Nanobody recognition of a FeoC domain protein

The nanobody covers a largely helical patch of its target, an HTH-type FeoC domain-containing transcriptional regulator from Hyphomicrobiales. The patch mixes charged and nonpolar side chains and adjoins a short strand and a loop rich in glycine and cysteine.

Target sequence: MLTLSALKSCLIDRRCASLAELALHFDSSRDAVRQALQQLEAKGSARRKDKSASCRCAGGCGCDEEVWEWCN

Starting nanobody, numbered sequentially rather than by an antibody scheme: QVQLQESGGGLVQPGGSLRLSCAASGSTSTPWAMGWYRQVPGKERELVATILDTGRSDFADSARGRFTISRGNAKNTVYLQMNNLKPEDTAVYYCWSRLWSSYYDATWGQGTQVTVSS

Predicted starting complex, target first:
Amino acid sequence: MLTLSALKSCLIDRRCASLAELALHFDSSRDAVRQALQQLEAKGSARRKDKSASCRCAGGCGCDEEVWEWCN
Amino acid sequence: QVQLQESGGGLVQPGGSLRLSCAASGSTSTPWAMGWYRQVPGKERELVATILDTGRSDFADSARGRFTISRGNAKNTVYLQMNNLKPEDTAVYYCWSRLWSSYYDATWGQGTQVTVSS
């Protein structure tokens, strides 16, 4: 079940995860998970990583992914 | 160090099937997530399928209903079964994995070519 508490615990355990992974984990839509992540971000508990940090290779890596990390 | 080996690519006719395999080695930890991207020359990589260590999986709309993904957690292996292949499925397919204890960074394979043409 997607709750802010469960999402926070997941990020603490994993240090970071992509939006796609979190959506699968909680069996929830990407939009719902993103909204929850944004609430954690407003509290300083999570942060979206820069696109460049997600996109490792200039030669066409999967730079798709919205990656979030635990703060503290 | 984790290394990924892809196999199973090749040339098939439209309507045919291929099974891609990817094995992660160099670590005793079971990867949290594994999956497949594909890249058509001149375009960005497209996420095709993702599977978690729980077995829960998802697919891009273009693959949904035709592809299945499965995972042998004990072997750190992921399989992509591609059925009813179409010319637009032609691409280099890349395996990726993310370990439980690592940073967000995924490990990528070298890719395997899949070509669907008469």

Every structure and effect on binding described here comes from computation, with no experiment behind it.

At the start, the binder's Trp32 in CDR1 lies against target Arg14, Glu21 and His25. Its CDR2 residues Thr50, Leu52, Arg56 and Asp58 gather around target Leu24. From CDR3, Arg98 forms a salt bridge with target Glu21 but sits near the like charge of target Arg14. Framework residues reach the glycine-rich loop.

1. With T50H/R56K, predicted affinity increases. In CDR2, Thr50 touches only target Leu24, whereas the larger His50 also reaches Ala20 and Glu21. Lys56 gives up arginine's hydrogen bond to the target's Leu24 backbone, keeps the one to the His25 backbone, and adds a salt bridge to Asp27. The pose shifts, bringing binder Trp96 against target Glu21. Either the wider packing or the new charge pair could be responsible, and this candidate becomes the working design.

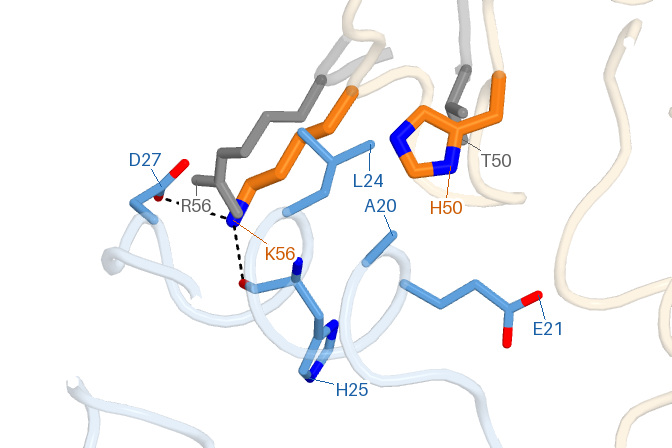
T50H/R56K beside target Ala20, Glu21, Leu24, His25 and Asp27, with old side chains gray, new ones orange and target residues blue. Dashes in these pictures mark polar contacts in a single prediction; the discussion ignores those that don't recur across predictions.

2. The candidate L52R/Y103D ranks far lower than the working design. Before the edits, binder Leu52 rests on target Leu24 and His25, while Tyr103 in CDR3 only grazes target Arg15. The candidate cannot be placed reliably, so its contacts are unknown. A charge beside nonpolar Leu24 is plausibly costly, but the edits cannot be separated.

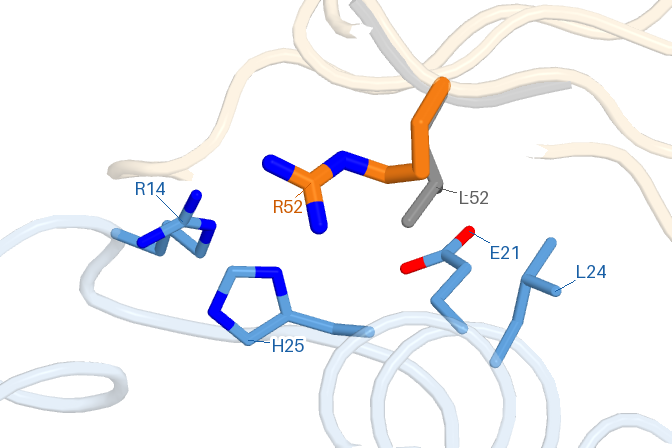
L52R laid onto the earlier pose, near target Arg14, Glu21, Leu24 and His25.

3. R98H is predicted to boost binding. Arg98 in CDR3 forms salt bridges with target Glu21 and Glu65. In a shifted pose, His98 stays against target Ala17 and Glu21 and hydrogen-bonds to Glu21 and the Cys16 backbone, while binder Trp32 extends its contact to target Cys10. A compact ring with directed hydrogen bonds seems to suit this site better than a long cation, even at the price of salt bridges. The edit is carried forward.

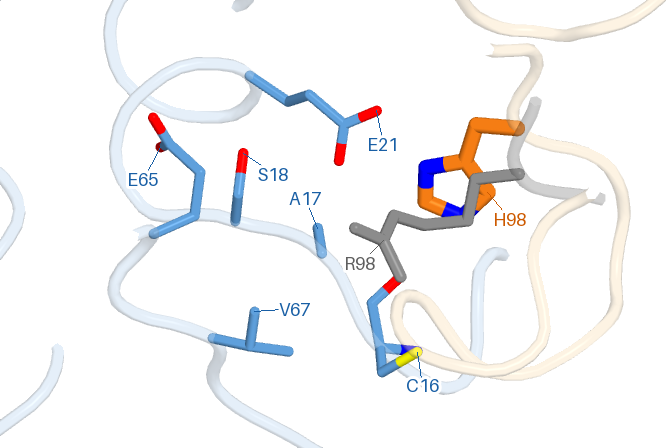
R98H with target Cys16, Ala17, Glu21 and Glu65.

4. W32Y is expected to make a much weaker binder. The CDR1 tryptophan spans target Cys10, Arg14, Ala17, Glu21 and His25, of which tyrosine retains only Arg14 and Glu21. Binder Trp96 also loses touch with target Glu21. Although the exchange looks conservative, the site apparently needs the breadth of the indole ring, and Trp32 stays.

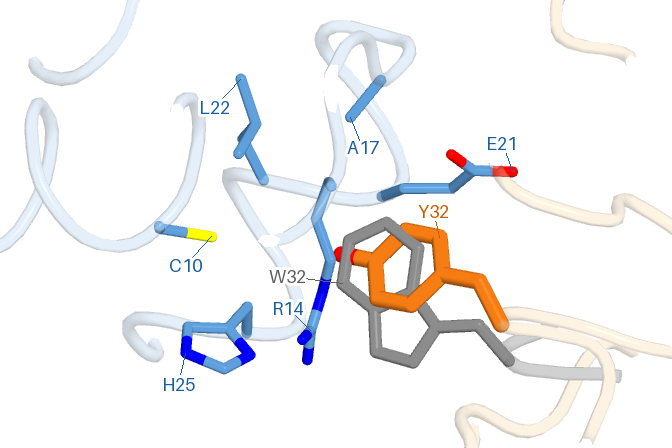
W32Y among target Cys10, Arg14, Ala17, Glu21 and His25.

5. Predicted affinity decreases sharply with D58T/D105N. In the working design, Asp58 in CDR2 leans on target Leu24, and Asp105 in CDR3 has no persistent partner. No dependable pose emerges for the candidate, and these modest contacts do not explain so large a loss.

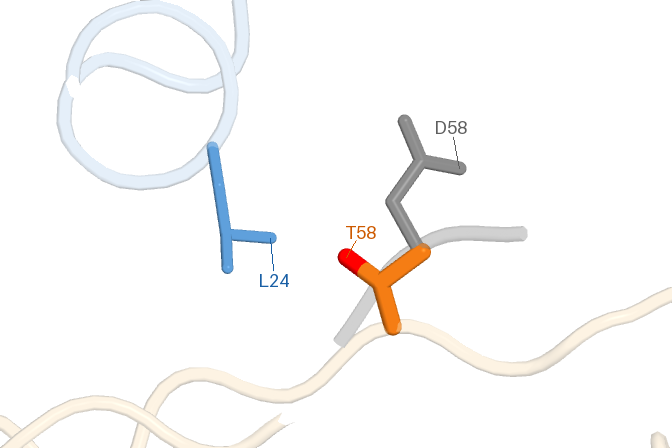
D58T next to target Leu24.

6. H50G/Y104M ranks far lower. Binder His50 covers target Ala20 and Leu24, but glycine, lacking a side chain, merely brushes Leu24. Tyr104 in CDR3 lies against target Lys49, Lys51, Ser54 and Val67 and hydrogen-bonds to the Glu65 backbone, whereas methionine makes no lasting contact. The salt bridge from binder Lys56 to target Asp27 also disappears. Both edits remove packing, so this candidate alone cannot assign the cost.

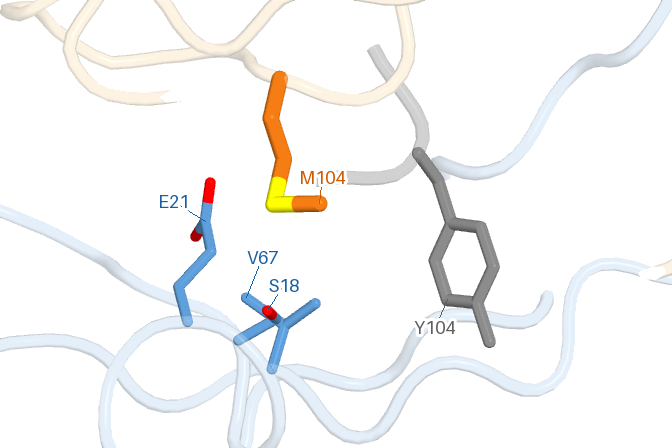
Y104M near target Ser18, Glu21 and Val67, with the old binder laid onto the new pose.

7. Y104M/D105E leaves predicted affinity about the same. Binder Met104 again gives up the tyrosine's contacts, and Glu105 keeps the negative charge while just reaching target Ala58. Unless the glutamate compensates, Tyr104 contributes less than its contacts suggest, which points to H50G as the likelier cause of the previous loss. The working design is unchanged.

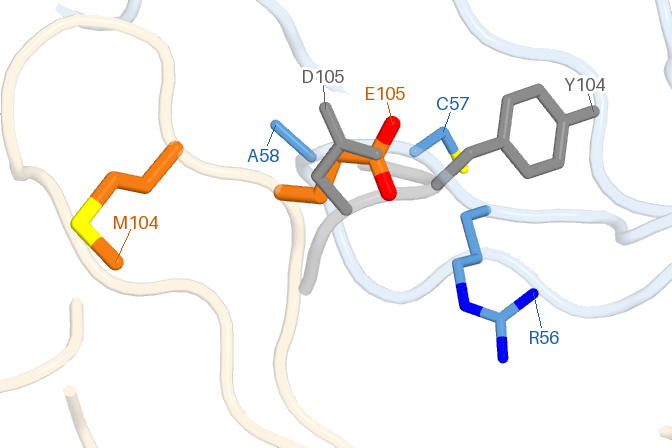
Y104M/D105E near target Arg56, Cys57 and Ala58, with the old binder laid onto the new pose.

8. L99G/Y103F, both in CDR3, is expected to give a stronger binder. Leu99 has no stable contact, but Gly99 hydrogen-bonds through its backbone to target Arg14. Tyr103, by now touching target Ser18, Glu21, Glu65 and Val67, gives way to a phenylalanine with no steady partner. The pose shifts: framework Glu44 and Arg45 meet target Cys63, and Arg45 forms a backbone-to-backbone hydrogen bond with target Asp64. Glycine's conformational freedom may allow this new seating, though neither edit is tested alone. Both join the working design.

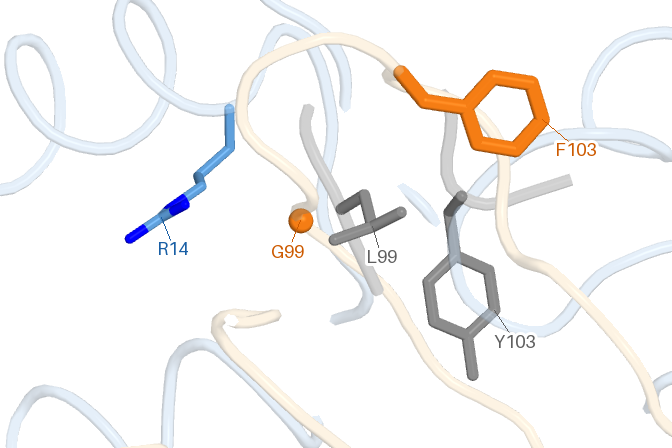
L99G/Y103F and target Arg14, with the old binder laid onto the new pose.

9. H50K is predicted to diminish binding greatly. The binder's histidine packs against target Ala20, Glu21 and Leu24, and lysine exchanges all of this for a salt bridge to target Glu65. Another salt bridge appears between binder Asp58 and target Arg30, but framework Tyr37 and Glu44 leave target Cys63. The new charge pairs seem a poor substitute for close packing on the helix and loop.

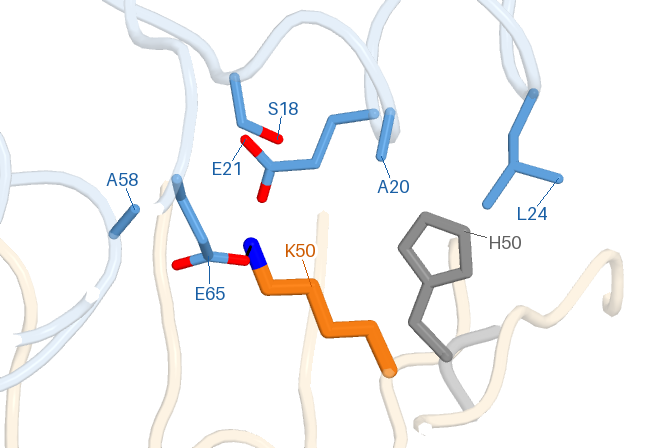
H50K with target Ala20, Glu21, Leu24 and Glu65.

10. With D105R, predicted affinity decreases steeply. In the current pose, binder Asp105 rests against target Arg56, whereas Arg105 finds no steady contact. Framework Tyr37, Glu44 and Arg45 all lose target Cys63. Repulsion between the arginines could be what unsettles the hold on this loop.

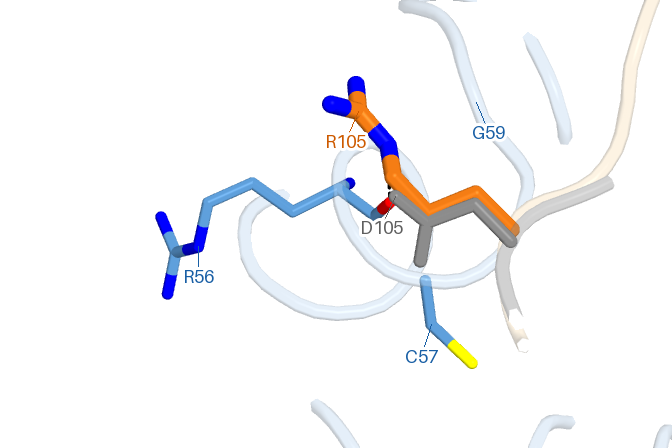
D105R near target Arg56, Cys57 and Gly59.

11. The candidate G99S/D105G ranks far lower. Binder Ser99 lacks glycine's backbone hydrogen bond to target Arg14, and Gly105 trades the contact with target Arg56 for a faint one with Cys16. As the pose shifts, the backbone bond between binder Arg45 and target Asp64 breaks. Even a small side chain may be unwelcome at position 99, although removing Asp105 could equally explain the result.

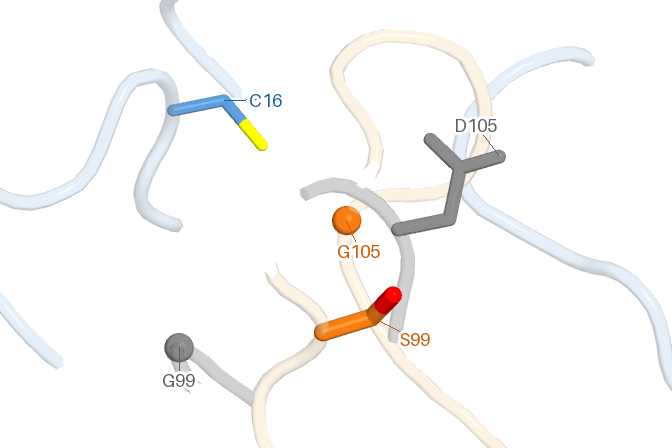
G99S/D105G and target Cys16, with the old binder laid onto the new pose.

12. A much weaker binder is expected from G99N/D105L. Neither new CDR3 residue engages the target steadily, so the links to target Arg14 and Arg56 vanish, and the framework again lets go of target Cys63. Leucine is near aspartate in size but cannot complement an arginine's charge. Its share of the loss is uncertain because Gly99 is replaced too.

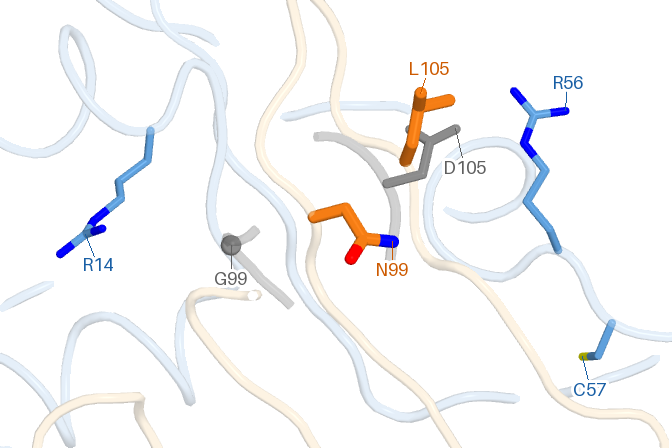
G99N/D105L with target Arg14, Arg56 and Cys57.

13. W96M ranks about level with the working design. Trp96, at the base of CDR3, lies against target Glu21, while methionine only skims Glu21 and Arg56. Binder Tyr37 loses target Cys63 but gains hydrogen bonds to target Arg56 and Glu65, which may offset the lighter packing. This tryptophan appears more replaceable than Trp32, but the edit is not kept.

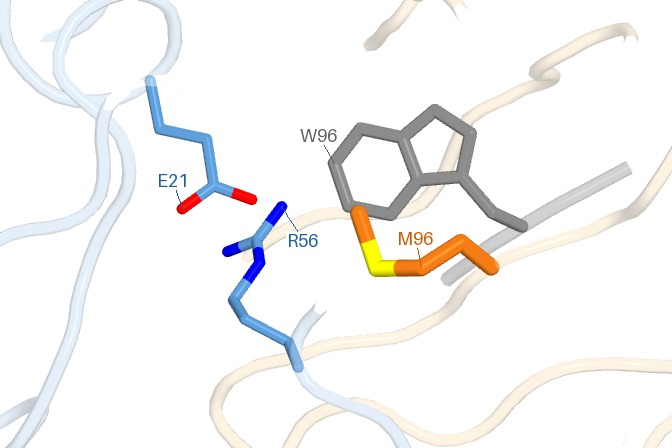
W96M beside target Glu21 and Arg56.

14. W32Y/H50T is predicted to diminish binding severely. Of the tryptophan's broad footprint, binder Tyr32 keeps only target Arg14. Thr50, the starting residue, holds none of histidine's contacts with target Ala20, Glu21 and Leu24. The pose moves, and framework Glu44 loses its salt bridge to target Lys51. Since W32Y is already costly alone, the added effect of the reversion is unclear.

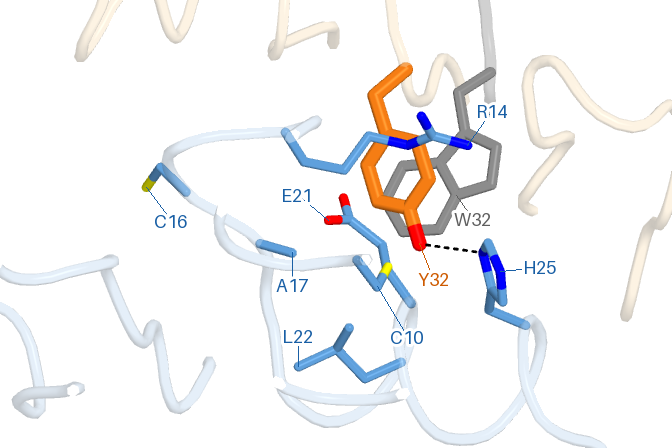
W32Y with target Cys10, Arg14, Ala17, Glu21 and His25.

15. Predicted affinity decreases with G99W/A106Y. Binder Trp99 forfeits the hydrogen bond to target Arg14. Further along CDR3, Ala106 pairs backbone to backbone with target Arg56 and touches Cys57, whereas Tyr106 hydrogen-bonds to target Glu21 and the Ser18 backbone. Binder Asp105 gains a salt bridge to target Lys49. These new polar contacts may cushion the loss, but they apparently do not replace the original backbone bonds.

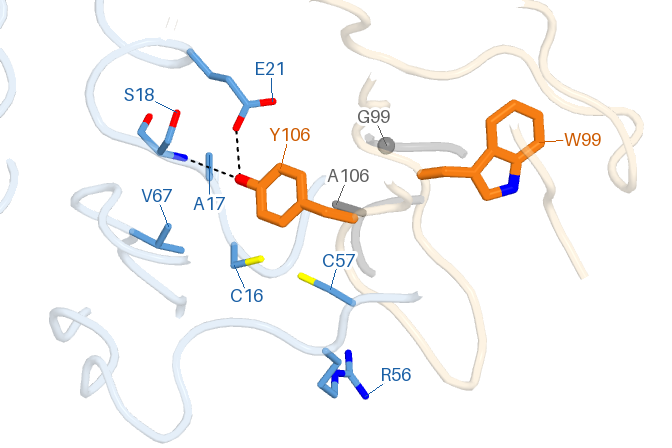
G99W/A106Y among target Ser18, Glu21, Arg56 and Cys57.

16. L52F/D105N ranks far lower. The edits replace binder Leu52, which sits on target Leu24 and His25, and Asp105, which sits on target Arg56. The candidate has no trustworthy pose, so crowding by the phenyl ring and loss of the negative charge remain conjectures.

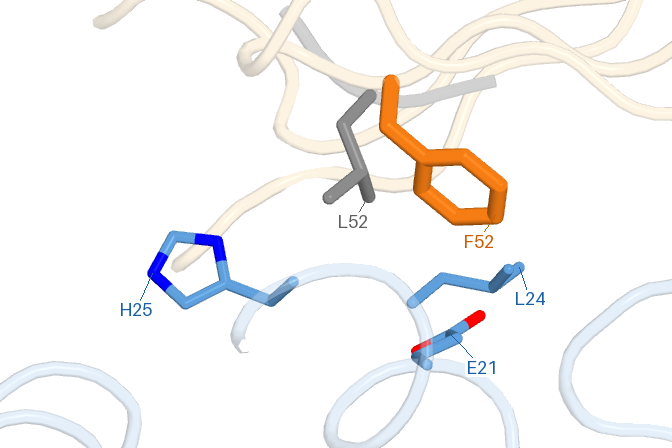
L52F beside target Glu21, Leu24 and His25.

The best design overall is candidate 8, carrying T50H/R56K/R98H/L99G/Y103F. It ranks far higher than the starting nanobody, and its interface is predicted with moderate confidence.

Final sequence: QVQLQESGGGLVQPGGSLRLSCAASGSTSTPWAMGWYRQVPGKERELVAHILDTGKSDFADSARGRFTISRGNAKNTVYLQMNNLKPEDTAVYYCWSHGWSSFYDATWGQGTQVTVSS

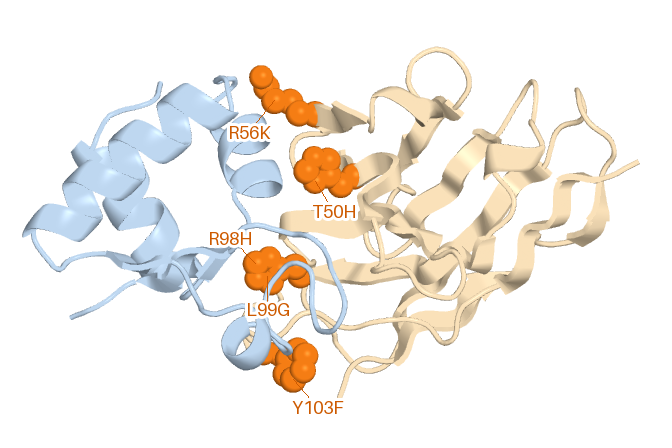
The final complex, with the target pale blue, the binder pale orange and side chains that differ from the start as orange spheres.

Against this target, the predictions favor rings fitted closely around its Glu21. On the binder, that means a broad tryptophan at 32, a histidine at 50 that also covers target Ala20 and Leu24, and a histidine at 98 that hydrogen-bonds to target Glu21 and the Cys16 backbone. Around target Leu24, the favored design keeps Leu52 and Asp58 and uses Lys56 to pair with target Asp27, although these positions are changed only alongside others.

In CDR3, the predictions favor glycine at 99, whose backbone reaches target Arg14, again on the evidence of paired edits. They also favor aspartate at 105 and a small alanine at 106 beside target Arg56, with framework Tyr37, Glu44 and Arg45 holding the loop around target Cys63. Binder positions 96 and 104 appear to tolerate methionine in the settings tried. The changes to avoid are a smaller ring at 32, lysine or probably glycine at 50, arginine at 105, and probably any side chain at 99 or added charge or bulk at 52. A new salt bridge is not expected to help here if it costs close packing.